User: The target is a CopG family ribbon-helix-helix protein from Flavobacterium.

Target sequence: MKTVILNVRVSEETRDALIEESSNKGISISENIRAILSNHIKEDIDEENTDFSAFANGFYNSNEFLYLITWIYDKKGQPQDNSEKHILIELKNILLRVIKDNALPKHLIEEFENVLVDLIRVINQYNPGNNQFKFCKLFENESFDYSGFSAHIASKGSITRIYI

Starting nanobody, numbered sequentially rather than by an antibody scheme: QVQLQESGGGLVQAGGSLRLSCAASGSIDSLNRVGWYRQAPGKEREFVAGITIADRTDYADSVKGRFTISRDNDTVYLQMNSLKPEDTAVYYCAAGDYAYRDRYEDMNYWGQGTQVTVSS

The predicted pose of the binder on its target:
Amino acid sequence: MKTVILNVRVSEETRDALIEESSNKGISISENIRAILSNHIKEDIDEENTDFSAFANGFYNSNEFLYLITWIYDKKGQPQDNSEKHILIELKNILLRVIKDNALPKHLIEEFENVLVDLIRVINQYNPGNNQFKFCKLFENESFDYSGFSAHIASKGSITRIYI
Amino acid sequence: QVQLQESGGGLVQAGGSLRLSCAASGSIDSLNRVGWYRQAPGKEREFVAGITIADRTDYADSVKGRFTISRDNDTVYLQMNSLKPEDTAVYYCAAGDYAYRDRYEDMNYWGQGTQVTVSS
Repeated sequence: MKTVILNVRVSEETRDALIEESSNKGISISENIRAILSNHIKEDIDEENTDFSAFANGFYNSNEFLYLITWIYDKKGQPQDNSEKHILIELKNILLRVIKDNALPKHLIEEFENVLVDLIRVINQYNPGNNQFKFCKLFENESFDYSGFSAHIASKGSITRIYI
Repeated sequence: QVQLQESGGGLVQAGGSLRLSCAASGSIDSLNRVGWYRQAPGKEREFVAGITIADRTDYADSVKGRFTISRDNDTVYLQMNSLKPEDTAVYYCAAGDYAYRDRYEDMNYWGQGTQVTVSS
């Protein structure tokens, strides 16, 4: 196949992240960029789960998804929540969309369903200034699998595939 | 507390159908999973079908295509079609607050069971 040179301007933050990722993989930055671009063009198909193609459909580039994930991670070890009720209802609706799209592996969908149960309970028992979540408590068997979710996102391979 | 009550069991000819119901009392909004289990004489209890708070369903391989789980408010149904003699068992409804990593054995609440007998 013939090759061409592409010139693109990237932020210093993006460049530094690519350098670090390439070093961790034991490959050159050029090899990593080529792999990322090739994978992006071809990779909307996951042989393990056909629903993984929805990851590439832009939902995971959305402010809504970022909002939900940021909230879930902010809750890690922080069961107290001061959000107004309408914010919790908005989070619930986003969470239902994540689960309904069925884009994640089954075990991660089940983690989100546990968050949904807890969120519905807190909404139904809403008590401003005294809401407590269970899904985020450290050292509990039922806690959200933060490390497993982070590993899944990292396994999708590219900072450019998970937009903020 | 959540209380579960099964109904709809009985005697049926092979190839026939039955519909089991599981009525829950208490706060069903706090339940993640509701499932059906069965135990034949001399055998271990086995998972049959489950449904989540988000209406995702799962089935044991032995019943896929023949059984359908569904939910309507506080009632969970198991439609059992094309019944076979090996489906003969006591069927239990079970529910849990959380599902931990695909384990239905972590159910917090159990019904008393309903007998299903499939004659040859």

Model: Every structure here, and the effect of each change, is inferred from computer prediction rather than measured.

User: What happens when the nanobody gets L31Y, T52V and Y98W?

Model: Predicted binding is much weaker, and the mutant has no reliable placement on the target. Originally, L31 in CDR1 grazes target V117, T52 in CDR2 hydrogen-bonds to target E113, and Y98 in CDR3 rests against target N114 and K134. Valine lacks threonine's hydroxyl and the larger rings may crowd the site, but no one change can be blamed.

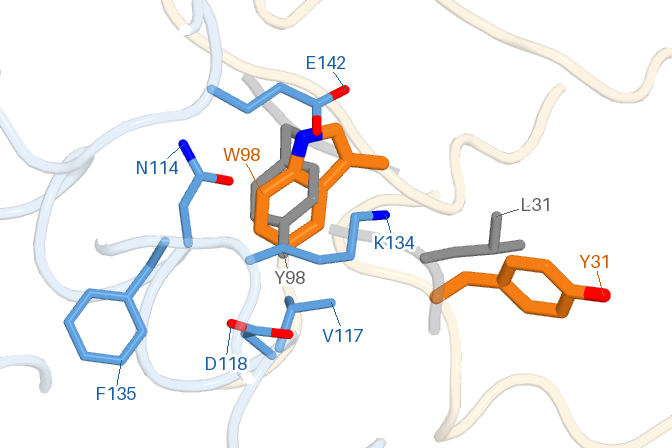
Y98W and L31Y near target N114, V117 and K134, with old side chains gray, new ones orange and target residues blue. Throughout, dashed lines are the polar contacts of just the one model drawn; the discussion ignores those that don't recur across predictions.

User: What about Y98D alone?

Model: It is disfavored by the calculation. A short, negative side chain replaces the ring that lay against target N114 and K134, and the binding geometry becomes uncertain. Lost packing is a plausible cause, as is repulsion from nearby target D118 and E142.

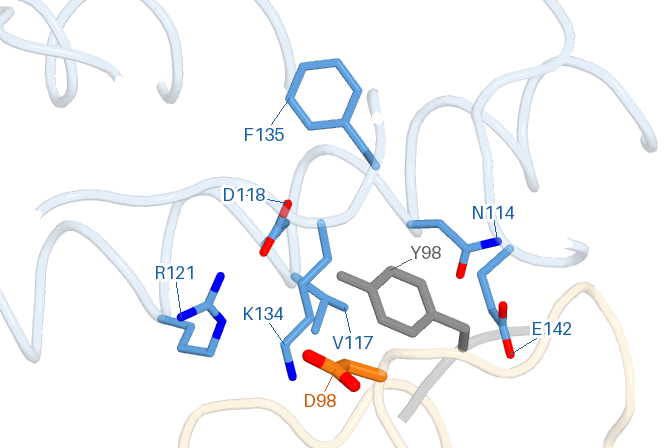
Y98D with target N114, D118, K134 and E142.

User: How does S30L in CDR1 fare?

Model: It is predicted to be tolerated, with essentially no difference. Serine only brushes target V117, whereas leucine leans on target R121. That added contact brings no evident benefit, so the starting sequence remains the working design.

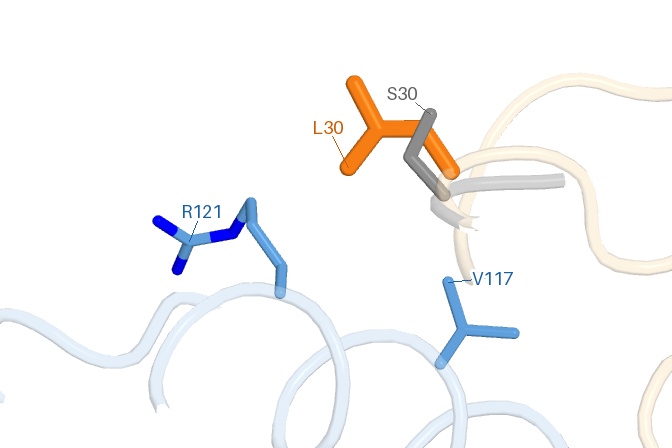
S30L beside target V117 and R121.

User: And T52K, A54L and Y98R together?

Model: This mutant is predicted to bind far more weakly, and its position is unresolved. It gives up threonine's hydrogen bond to target E113 and tyrosine's packing against target N114 and K134. The small A54 in CDR2 sits against target I99 and E113, where leucine may not fit, although the three effects cannot be separated.

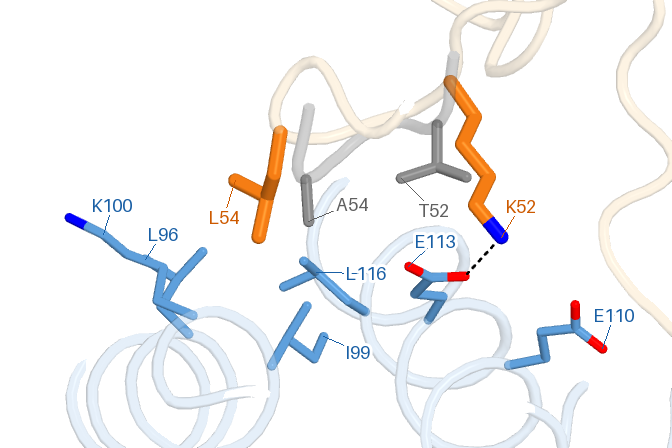
A54L and T52K near target I99, E110 and E113.

User: What do A54Y, R56H and Y100N do?

Model: They are predicted to be very damaging, leaving no dependable model of the complex. R56 in CDR2 lies along target I109 and forms a salt bridge with target E113, which a shorter, mostly neutral histidine is unlikely to reproduce. The mutant also adds bulk beside target I99 and removes the CDR3 ring that meets target E142. Any of these could contribute.

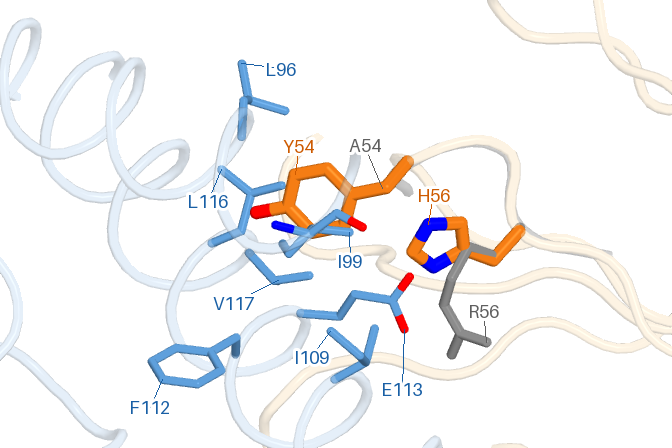
R56H and A54Y laid onto the earlier design's pose, near target I99, I109 and E113.

User: What does R103G in CDR3 do?

Model: Predicted binding is stronger, and R103G enters the working design. The arginine has no steady partner and glycine only skims target E110, so the new contacts arise elsewhere. Binder R33 gains a salt bridge to target E113, the backbone of binder Y98 hydrogen-bonds to target N114, and binder A99 meets target E142. Removing a bulky side chain may let the loop settle closer.

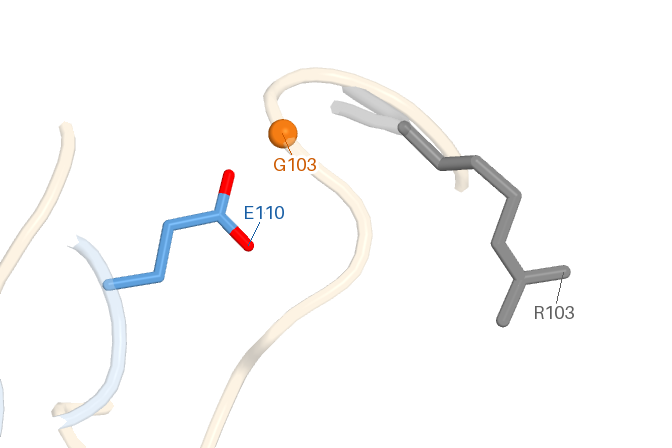
R103G near target E110, with the old binder laid onto the new pose.

User: What about R33G in CDR1?

Model: The calculation strongly disfavors it. In the working design, R33 forms salt bridges with target E110 and E113, acidic neighbors on a helix. Glycine offers neither charge nor reach, and no clear binding arrangement emerges. The cost may come from lost attraction, a looser CDR1, or both.

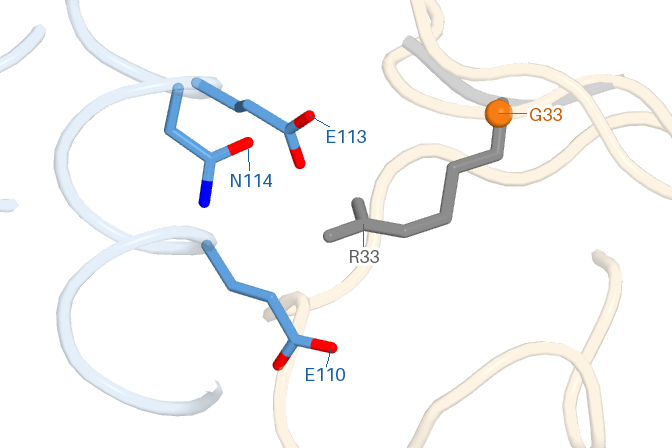
R33G laid onto the earlier design's pose, with target E110, E113 and N114.

User: Suppose the changes are L31M, N32K and R101K.

Model: The mutant is predicted to bind more weakly. R101 in CDR3 forms a salt bridge with target E111 and hydrogen-bonds to the backbone of target N141 and S143, whereas lysine merely grazes target E110. Binder K32 keeps asparagine's contacts with target N114 and V117 and adds a bond to the target E110 backbone, while binder M31 has no stable partner. Elsewhere, binder D29 lets go of target R121 and Q125, and binder R33 of target E113. Charge alone seems insufficient at 101, though that change is not isolated.

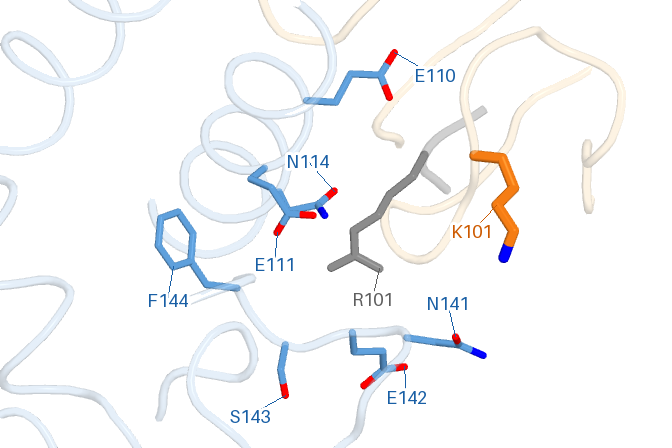
R101K among target E110, E111, N141 and S143.

User: How about R56T, D58E and Y98M?

Model: This combination is favored by the calculation, and all three join the working design. M98 keeps the backbone hydrogen bond to target N114. It loses tyrosine's hydrogen bond to target E142 and trades packing against target V117 and K134 for D118 and F135, a surface that a flexible, nonpolar chain may suit. T56 gives up the salt bridge to target E113, and neither residue at 58 in CDR2 makes a lasting contact. Binder S30 gains a hydrogen bond to target K134, while binder T52 loses its bond to target E113. The credit belongs to the set.

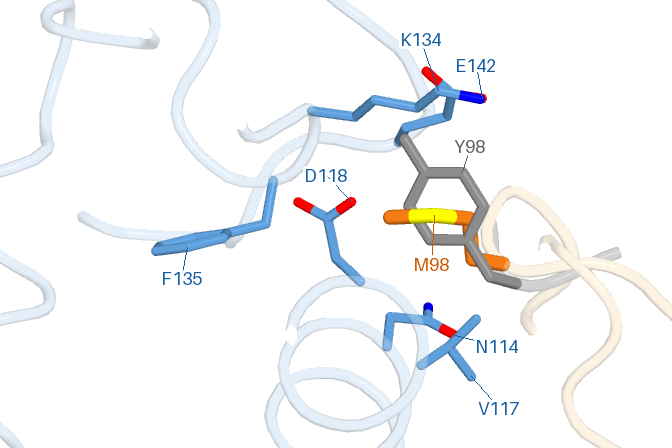
Y98M with target N114, D118, F135 and E142.

User: What follows from I53V, T56R and R101Y?

Model: Predicted binding is far weaker. I53 in CDR2 covers a hydrophobic patch of target L116, V117 and I120, and the shorter valine no longer reaches I120. Y101 hydrogen-bonds to target N114 but loses arginine's links to target E111, N141 and S143. These losses apparently outweigh the salt bridge that R56 restores to target E113.

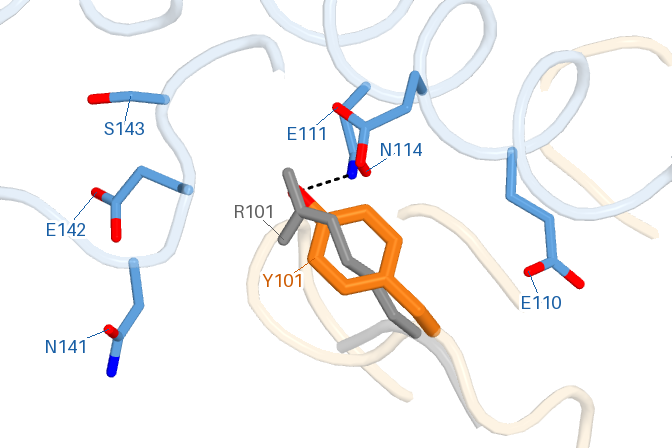
R101Y beside target E110, E111 and N114.

User: And D29L, Y100R and G103Q?

Model: They are strongly disfavored by the calculation, which cannot place the mutant with confidence. D29 in CDR1 rests on target R121 and hydrogen-bonds to target Q125, a bond leucine's side chain cannot make. Binder Y100 and G103 hardly touch the target, so their contacts explain little, though glutamine may take away the room that glycine provides.

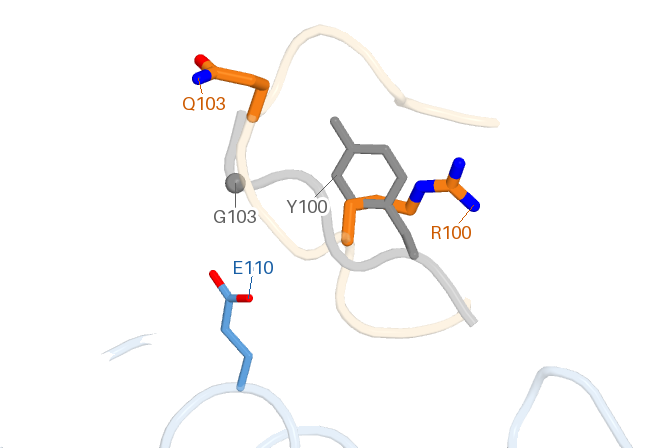
Y100R and G103Q near target E110.

User: What is the result of L31N, T56N and D102E?

Model: This mutant is predicted to bind much more weakly, with no trustworthy pose. Binder L31, T56 and D102 make only glancing contact with target V117, I99 and E110, respectively. The contacts do not explain so large a drop.

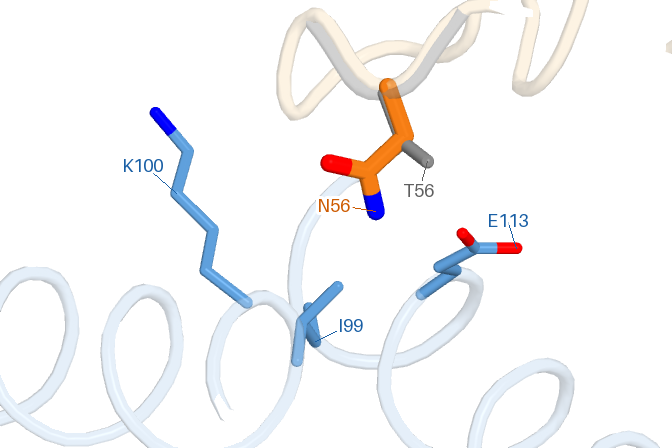
T56N near target I99, K100 and E113.

User: What about N32D, A54I and R101T?

Model: The set is predicted to be highly damaging, and the new contacts cannot be read reliably. N32 in CDR1 hydrogen-bonds to target N114, and aspartate would bring negative charge toward an already acidic helix. Isoleucine may crowd target I99, while threonine is too short and uncharged to link target E111, N141 and S143 as arginine does.

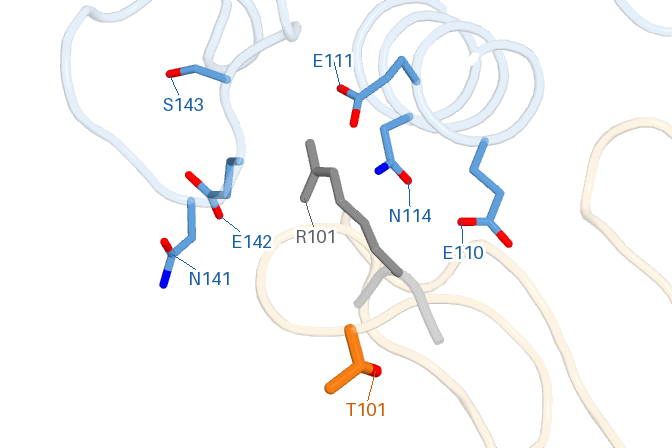
R101T laid onto the earlier design's pose, with target E111, N141 and S143.

User: What does R101Y do by itself?

Model: Predicted binding is much weaker, and no convincing complex emerges. This isolates position 101. Arginine's positive, branched tip can pair with target E111 while donating hydrogen bonds to the backbone of target N141 and S143, and a neutral aromatic ring probably cannot do both jobs.

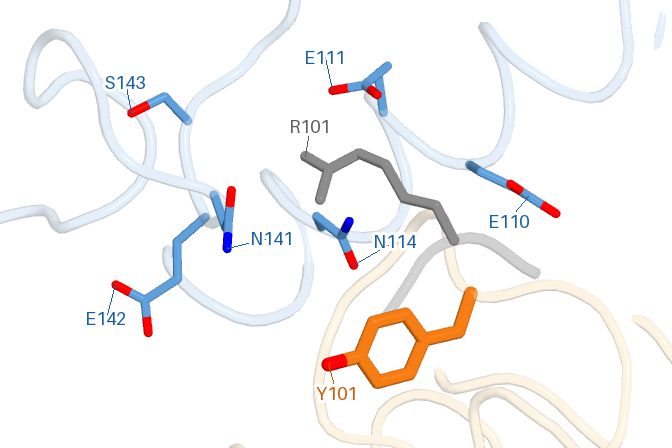
R101Y laid onto the earlier design's pose, with target E111, N141 and S143.

User: And R33T by itself?

Model: It is heavily disfavored by the calculation, and the nanobody's placement becomes uncertain. Threonine cannot replace arginine's salt bridges to target E110 and E113. Since glycine also fares badly here, arginine's charge or length seems a likelier explanation than loop flexibility alone.

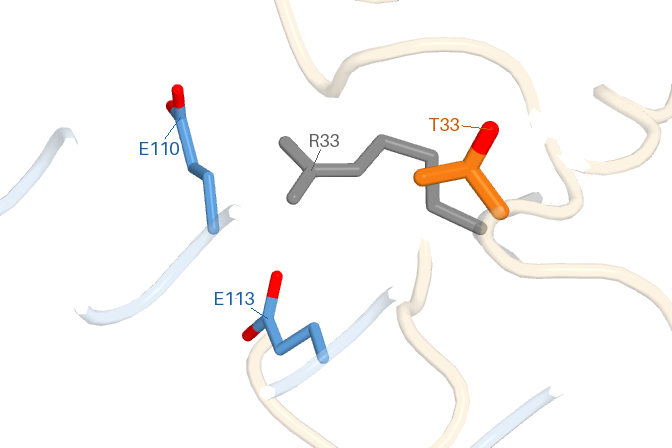
R33T beside target E110 and E113.

User: How do L31I, T56R and A99S fare?

Model: They are predicted to be advantageous and pass into the working design. Where threonine only brushed target I99, R56 lies against target I109 and pairs with target E113. Binder T52 regains its hydrogen bond to E113, and binder E58 forms a salt bridge with target K106. I31, like leucine, grazes target V117, and S99 in CDR3 touches target N141 more lightly than alanine did. Meanwhile, binder N32 comes off target V117 and binder R33 loses its salt bridges. The CDR2 contacts plausibly compensate, but no change is isolated.

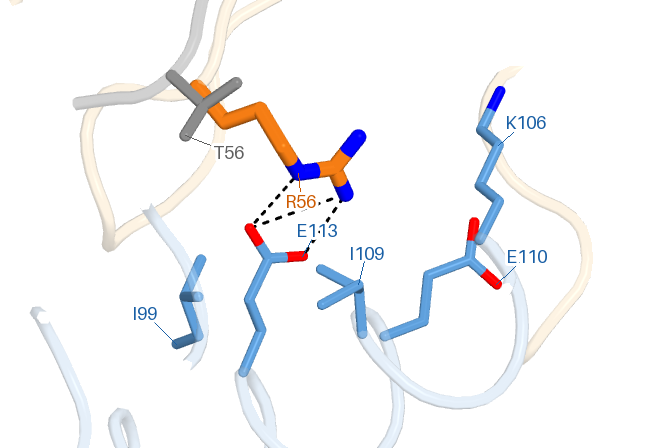
T56R with target K106, I109 and E113.

User: Which design is best overall, and what does this target want from a binder?

Model: The best carries L31I, D58E, Y98M, A99S and R103G, with position 56 back to its original arginine. It is predicted to bind far more tightly than the start, with a confidently modelled interface.

Final sequence: QVQLQESGGGLVQAGGSLRLSCAASGSIDSINRVGWYRQAPGKEREFVAGITIADRTEYADSVKGRFTISRDNDTVYLQMNSLKPEDTAVYYCAAGDMSYRDGYEDMNYWGQGTQVTVSS

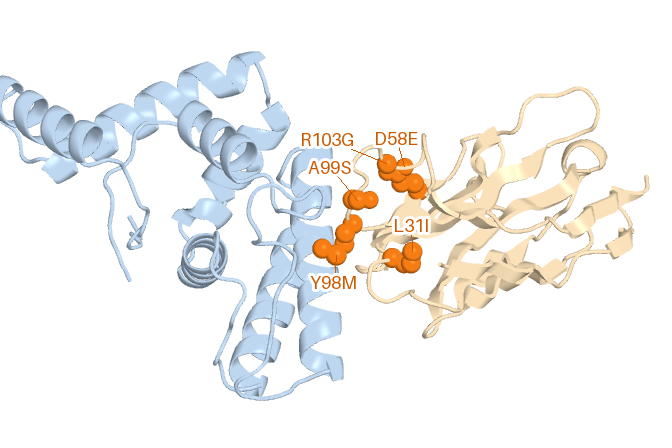
The whole final complex, with the target pale blue, the binder pale orange and side chains that differ from the start as orange spheres.

The predictions favor positive charge and hydrogen-bond donors facing the target's acidic helix. The clearest case is binder R101, which links target E111 to the backbone of N141 and S143. Binder T52 and R56 engage target E113, although threonine at 56 also appears in a favored mutant. Arginine is preferred at binder position 33 too, even though its salt bridges are absent from the final model.

Around these, the predictions favor nonpolar packing: binder I53 on target L116, V117 and I120, a small A54 against target I99, and M98 across target N114, D118 and E142. Binder N32 supplies a neutral hydrogen-bonding partner for target N114, the acidic binder residues D29 and E58 meet target R121 and K106, and glycine suits position 103.

They argue most directly against replacing binder R33 or R101 and against aspartate at 98. Bulky residues at 54, loss of the hydroxyl at 52 and a shorter side chain at 53 also look unfavorable, though that evidence comes only from combined changes.